Researcher: The target is an enterobacterial lipoprotein with a YgdI/YgdR-like SH3-like domain: MKKAHIFASLSFVTLLLTGCTTTYVMTTTSGSTIETQGKPEQDPGTGLTKYADAYGYHRVIKSSDVKQIDKGKTVLTW

The starting binder is a nanobody: EVQLVESGGGVVQPGGSLRLSCVASRIIVSMTIMAWYRQTPGNQRDWLATIVLSGYLNYADSVKGRFTVSRDNAKNTVYLQMNSLRPEDTALYYCRDQRYDYWGQGTLVTVSS

This is the structural model for those sequences.
């Protein structure tokens, strides 16, 4: 009982210090591999795909250059 | 300076297996995207397989099911296990650090009966 209050408080602190994200992997038409943090956002109106790269930087690629998007692994993020 | 050194190439019969190694220095293989390519004379380098930061494995259709990429972080080494080799797999095989575009010298694989 009393340890549950401490455990709940520790769990809250842990959630504030860490997160989880699902990586995705895009295969380009040239055969290159792009790993993303989170799901790429395809915009049919612009013909562009927006994504966060493996280091968290926001990038854009022509949707026509993306051959395939696969769901990757769920990883802890900082 | 970054160095990537491939090894393990050689001559094998069709249906045989080889394991290639790519030992890296001055980069950490788990902190970059590592890939294997091959090249025949007069052609562009063909992408074969990639291991990304999370450890997700991506393969070209031509080698899927026959080739396996792996990483040993303690040895700072990436491997390409090649099974069921065919004469058309004869090529110079390169490893690449895809983030900064470093390439090794290549290791020759010859598959012939």
């Amino acid at each position: 009982m009393k340890k549950a209050h401490i455990f709940a408080s520790l769990s809250f602190v842990t959630l504030l210090l860490t997160g989880c994200t699902t990586t995705y992997v895009m295969t380009t038409t040239s055969g290159s591999t792009i790993e993303t943090q989170g799901k790429p956002e395809q915009d049919p109106g612009t013909g562009l795909t927006k994504y966060a790269d493996a280091y968290g930087y926001h990038r854009v690629i022509k949707s026509s250059d993306v051959k395939q998007i696969d769901k990757g692994k769920t990883v802890l993020t900082w | 300076e970054v160095q990537l050194v491939e090894s393990g190439g050689g001559v094998v019969q069709p249906g045989g297996s080889l394991r290639l190694s790519c030992v890296a220095s001055r980069i950490i293989v788990s902190m970059t995207i590592m890939a294997w390519y091959r090249q025949t004379p007069g052609n562009q380098r063909d992408w074969l397989a990639t291991i990304v930061l999370s450890g997700y494995l991506n393969y070209a259709d031509s080698v899927k099911g026959r080739f396996t990429v792996s990483r040993d972080n303690a040895k700072n080494t990436v491997y390409l296990q090649m099974n069921s080799l065919r004469p058309e797999d004869t090529a110079l095989y390169y490893c690449r650090d895809q983030r900064y575009d470093y390439w090794g010298q290549g290791t020759l694989v010859t598959v012939s009966s």

Numbering sequentially along each chain, where do they meet?

Modeller: The nanobody lies against target strands carrying Val25, Thr27, Thr33, Glu35 and Lys73, and a loop carrying Tyr55. All the complexes are models, so every binding outcome is a prediction rather than a measurement.

Researcher: Take Y56N, in CDR2. Tyr56 rests against the target's Val25 and Gly72.

Modeller: It is predicted to diminish binding, and the mutant has no reliable placement. Asparagine probably cannot cover the surface that the ring does.

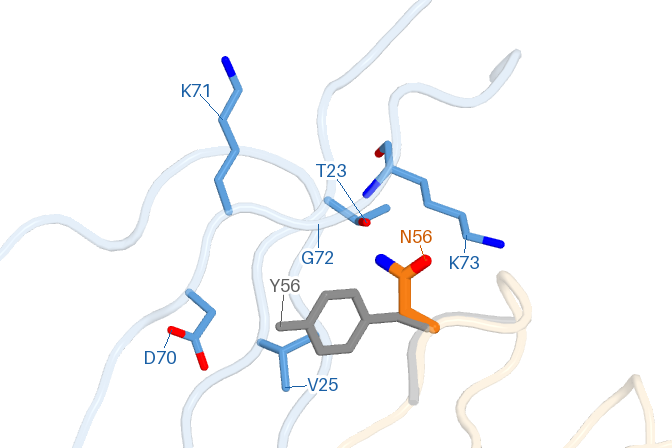
Y56N near target Val25 and Gly72, with the old side chain gray, the new one orange and target residues blue. These views use one predicted model apiece and draw its polar contacts as dashes; the text goes by what most predictions agree on, which may be fewer bonds.

Researcher: What about N58E+R99A? In CDR2, Asn58 hydrogen-bonds to target Thr27 and Thr33, while CDR3's Arg99 leans on target Tyr55.

Modeller: The pair is computed to be highly unfavorable, leaving the docking uncertain. Glutamate lacks the amide's hydrogen-bond donor and alanine lacks arginine's reach, so either could be responsible.

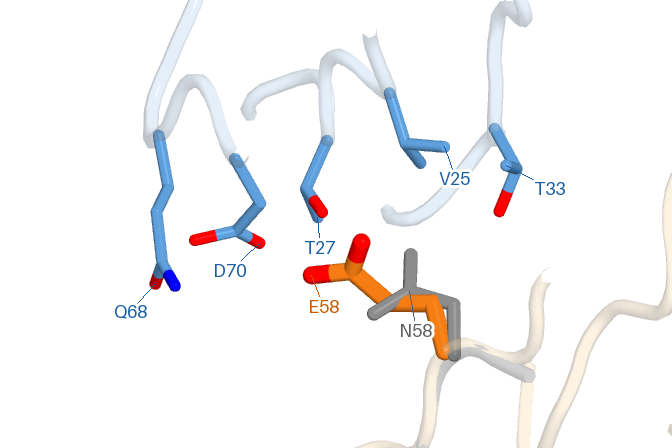
N58E beside target Thr27 and Thr33.

Researcher: And M31L, in CDR1? Met31 only grazes target Tyr55.

Modeller: It is predicted to be tolerated, with no real change, so the start remains the incumbent. Leucine's contact is just as faint.

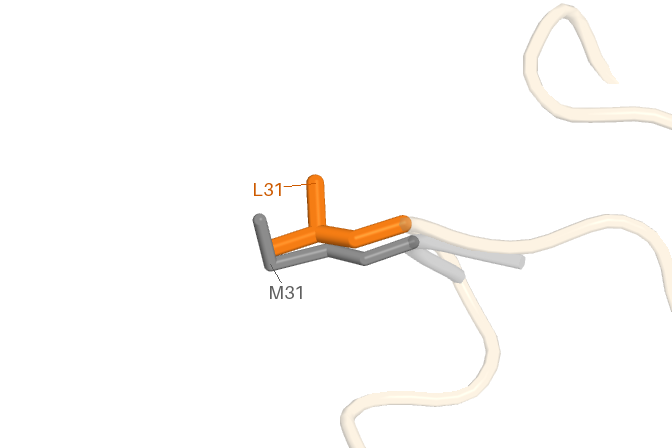
M31L, with no target residue close enough to draw.

Researcher: L53F changes a CDR2 leucine that touches target Tyr55 and hydrogen-bonds through its backbone to target Glu35.

Modeller: That is predicted to be damaging, and no dependable pose emerges. A rigid ring may fit poorly where the backbone must stay close to the target.

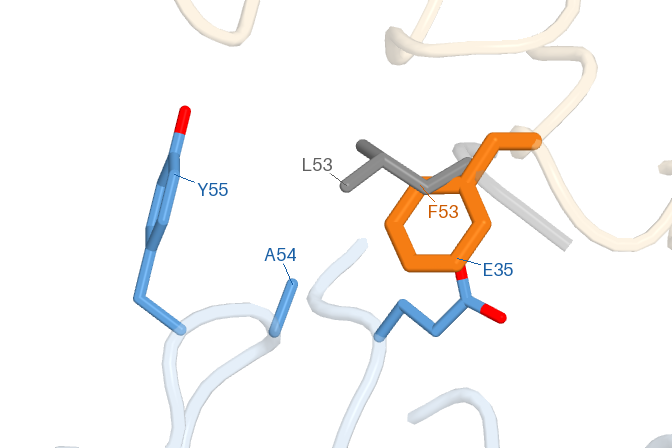
L53F with target Glu35, Ala54 and Tyr55.

Researcher: How does Y56F fare, removing the hydroxyl from the ring against target Val25 and Gly72?

Modeller: It is computed to be neutral, and the incumbent stays. Phe56 keeps both contacts and also touches target Asp70. Taken with Y56N, this suggests the ring matters more than the hydroxyl.

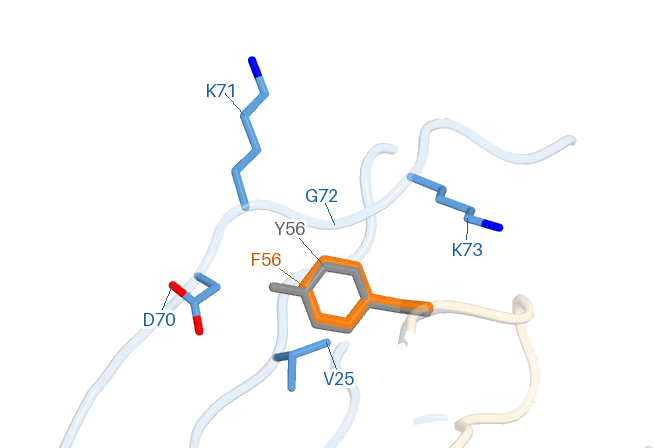
Y56F among target Val25, Asp70 and Gly72.

Researcher: Consider S54T, in CDR2. Ser54 hydrogen-bonds to target Glu35 through side chain and backbone, and touches target Lys73.

Modeller: This is predicted to boost binding and becomes the incumbent. Thr54 keeps the side-chain bond, nestles against target Glu35, Lys73 and Val75, and makes its backbone bond with Lys73. Binder Leu53 also reaches target Ala54. The added methyl probably fills space while preserving the hydroxyl.

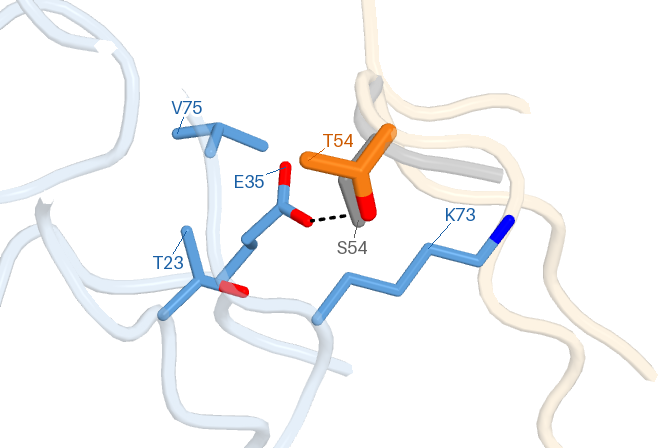
S54T with target Glu35, Lys73 and Val75.

Researcher: What does V52I+R96S do? Val52 in CDR2 sits against target Glu35, and Arg96 in CDR3 brushes target Ser32.

Modeller: It is predicted to diminish binding sharply, with no trustworthy pose. Isoleucine may crowd the glutamate, or the arginine may support its own loop; the two effects cannot be separated.

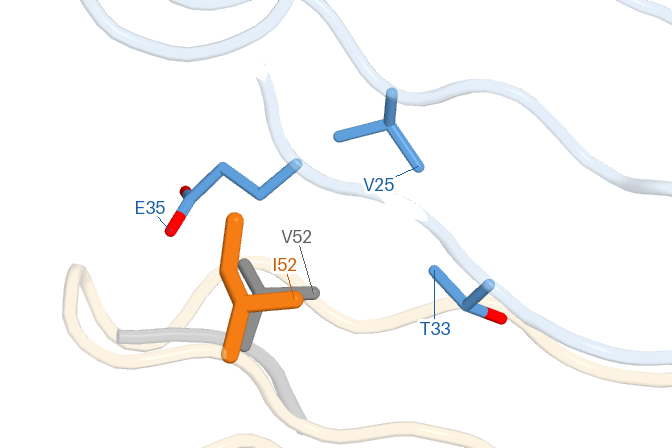
V52I near target Val25, Thr33 and Glu35.

Researcher: And Q98I? Gln98, in CDR3, hydrogen-bonds to the backbone of target Thr33.

Modeller: The mutation is predicted to be very damaging, and the binder's position becomes unclear. Isoleucine's side chain cannot hydrogen-bond, which may leave a polar group unpartnered.

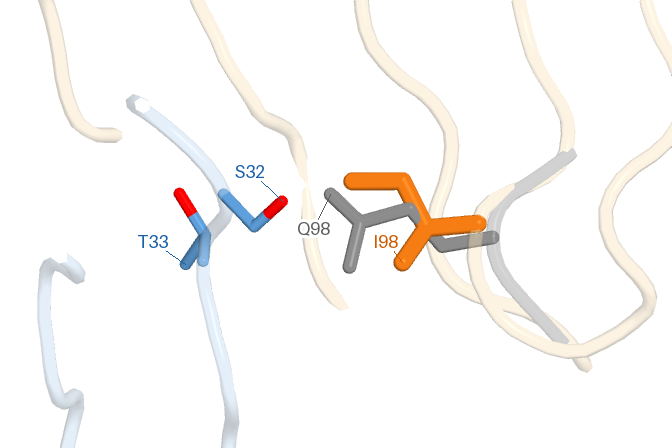
Q98I beside target Ser32 and Thr33.

Researcher: M31R puts a charge where methionine skims target Tyr55.

Modeller: Predicted binding is essentially unchanged, and the mutation is not kept. Arginine skims the same ring, so this side chain seems peripheral.

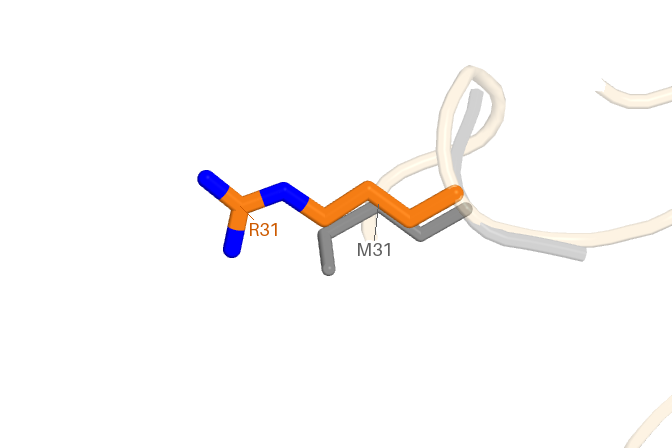
M31R, with no target residue within drawing range.

Researcher: What of L53Y+G55H, both in CDR2? Leu53 meets target Glu35, Ala54 and Tyr55, while Gly55 hardly reaches target Lys73.

Modeller: Together they are computed to be strongly unfavorable, without a convincing pose. A ring at 53 may again be too bulky, and replacing glycine could strain the turn, but neither is isolated.

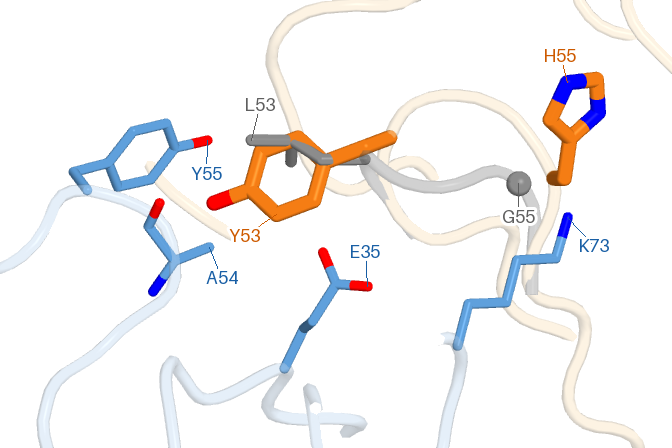
L53Y+G55H with target Glu35, Ala54, Tyr55 and Lys73.

Researcher: T32N alters a CDR1 threonine in marginal contact with target Tyr55.

Modeller: It is predicted to diminish binding greatly, and no clear pose results. The contacts don't explain this; perhaps threonine helps shape the loop.

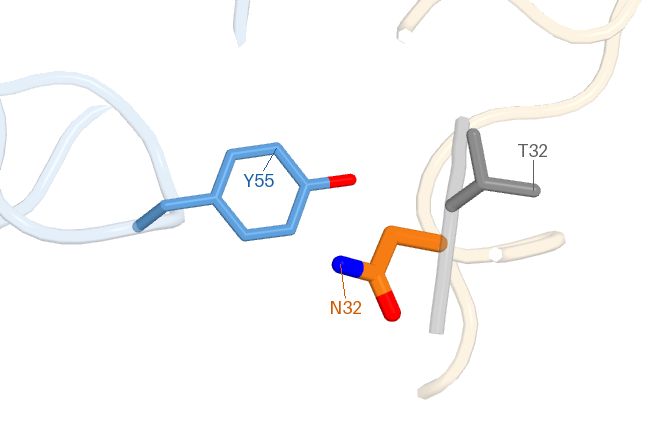
T32N near target Tyr55.

Researcher: And I33V? The binder's Ile33, also in CDR1, lightly touches target Thr33, Glu35 and Tyr55.

Modeller: That is predicted to be severely damaging, with the docking unresolved. Such light contacts hardly account for it, though the shorter side chain might leave a gap.

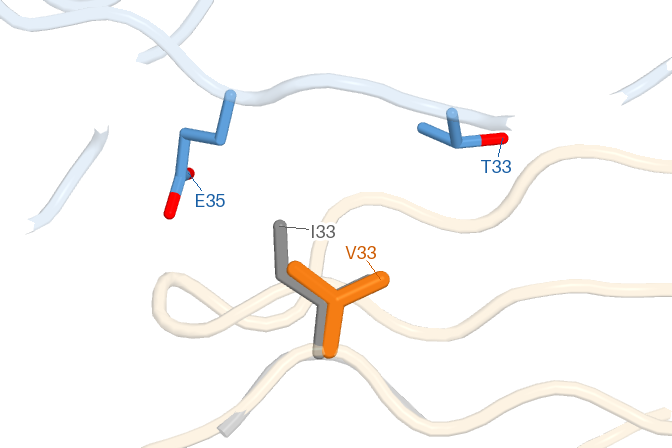
I33V facing target Thr33 and Glu35.

Researcher: Take N58G+R96H. Asn58 bonds to target Thr27 and Thr33, and Arg96 just reaches target Ser32.

Modeller: This mutant is computed to be unfavorable. Gly58 merely brushes target Thr33, and His96 makes no lasting contact. Binder Ile33 gains contacts with target Glu35 and Tyr55, and binder Tyr56 bonds to target Asp70, but packing against target Gly72 and Lys73 is lost. Losing asparagine's hydrogen bonds is a plausible cause, though His96 may contribute.

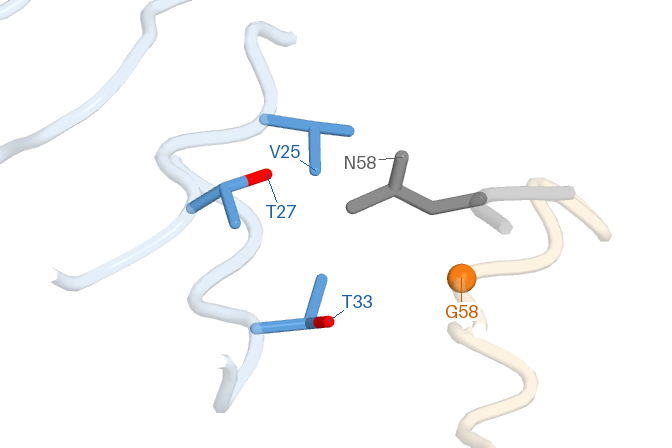
N58G with target Val25, Thr27 and Thr33.

Researcher: What about T50S? Thr50, in CDR2, presses against target Thr33 and hydrogen-bonds to it.

Modeller: It is predicted to boost binding substantially and joins S54T in the incumbent. Ser50 keeps both interactions, and binder Ile33 now settles against target Thr33 and Ile34. Removing the methyl may let the surfaces close up.

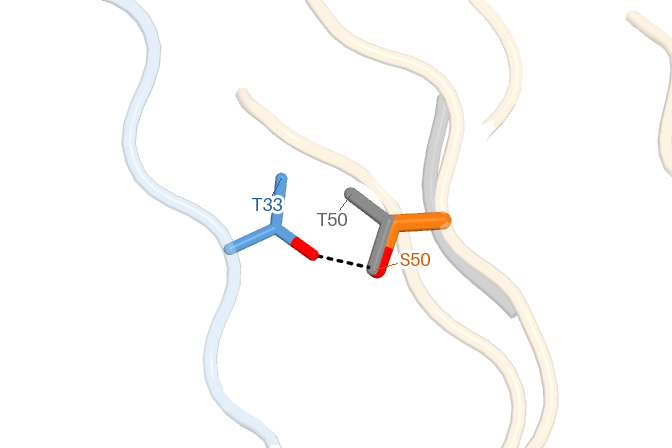
T50S beside target Thr33.

Researcher: And V52T+Q98D? Val52 now touches target Val25 and Glu35, and Gln98 bonds to the target's Thr33 backbone.

Modeller: The pair is predicted to be advantageous, and both enter the incumbent. Thr52 hydrogen-bonds to target Glu35, while Asp98 lies against target Tyr55 and hydrogen-bonds to it. Binder Asp61 forms a salt bridge with target Lys67, and binder Tyr56 trades packing against target Gly72 for a bond to Asp70. The binder's backbone bond to target Tyr55 passes from Met31 to Ile33. Threonine offers a hydroxyl in valine's shape, which should suit a carboxylate, but neither mutation can be credited alone.

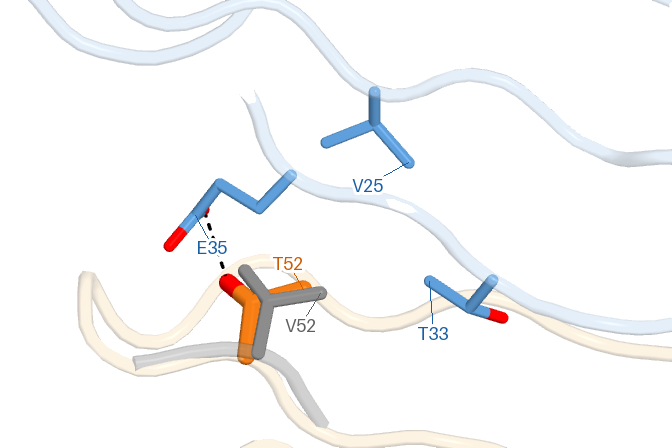
V52T with target Val25, Thr33 and Glu35.

Researcher: D98R reverses the charge of the residue bonded to target Tyr55.

Modeller: It is computed to be very unfavorable, with no secure pose. Arginine is much longer and cannot accept a hydrogen bond as aspartate does.

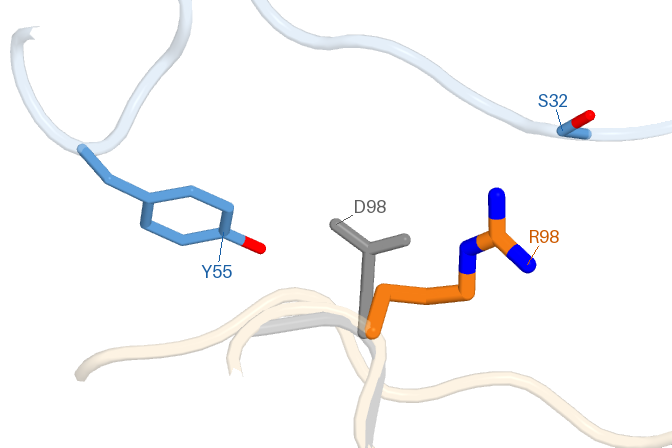
D98R near target Ser32 and Tyr55.

Researcher: D98M puts a flexible, nonpolar chain in place of that aspartate against target Tyr55.

Modeller: This is predicted to diminish binding steeply, and the placement is uncertain. Nonpolar contact apparently cannot replace the polar one.

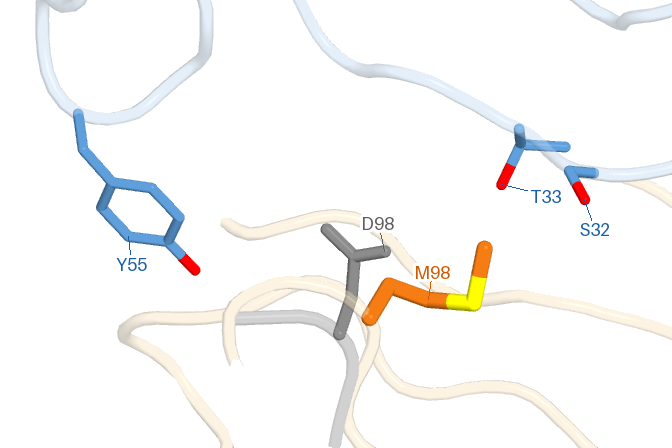
D98M with target Ser32, Thr33 and Tyr55.

Researcher: And D98W, exchanging Asp98's carboxylate for a ring beside target Tyr55?

Modeller: It is predicted to be highly damaging, again without a reliable pose. Glutamine and aspartate both offer a side-chain oxygen, which all the poorly faring replacements lack, and tryptophan's bulk may add to the problem.

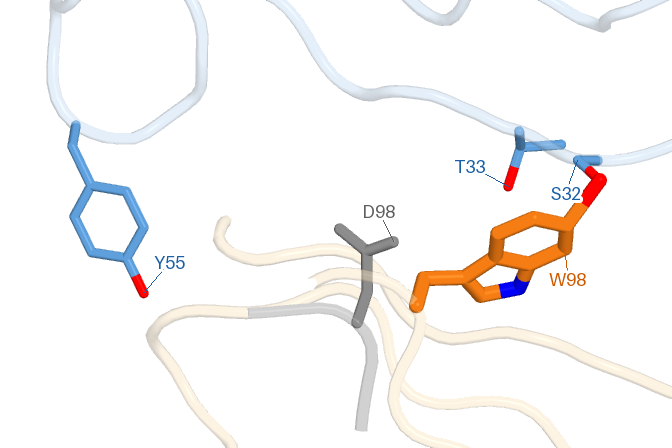
D98W with target Ser32, Thr33 and Tyr55.

Researcher: Which design comes out best overall?

Modeller: The one carrying T50S+V52T+S54T+Q98D, predicted to bind far better than the start, with a confidently modelled interface: EVQLVESGGGVVQPGGSLRLSCVASRIIVSMTIMAWYRQTPGNQRDWLASITLTGYLNYADSVKGRFTVSRDNAKNTVYLQMNSLRPEDTALYYCRDDRYDYWGQGTLVTVSS

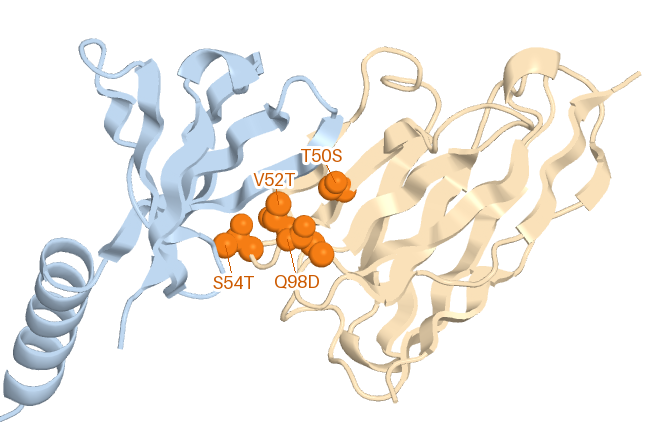
The final complex, with the target pale blue, the binder pale orange and the changed side chains as orange spheres.

Researcher: What does this target want from a binder?

Modeller: The predictions favor small hydroxyl side chains along CDR2: Ser50 against target Thr33, and Thr52 and Thr54 around target Glu35. They favor leucine at binder position 53 against the target's Ala54 and Tyr55, an aromatic ring at 56 over target Val25, and Asn58 bonded to target Thr27 and Thr33. Binder position 98 appears to need a compact polar residue bearing oxygen, with Asp98 and Arg99 both meeting target Tyr55. In the framework, Trp47 covers target Gly31 and Asp61 pairs with target Lys67, though neither is varied here.

On the binder, the predictions argue against rings at 53, against nonpolar or long basic residues at 98, and against disturbing Thr32 or Ile33, even though their starting contacts look slight. Position 31 accepts leucine or arginine, with no predicted gain.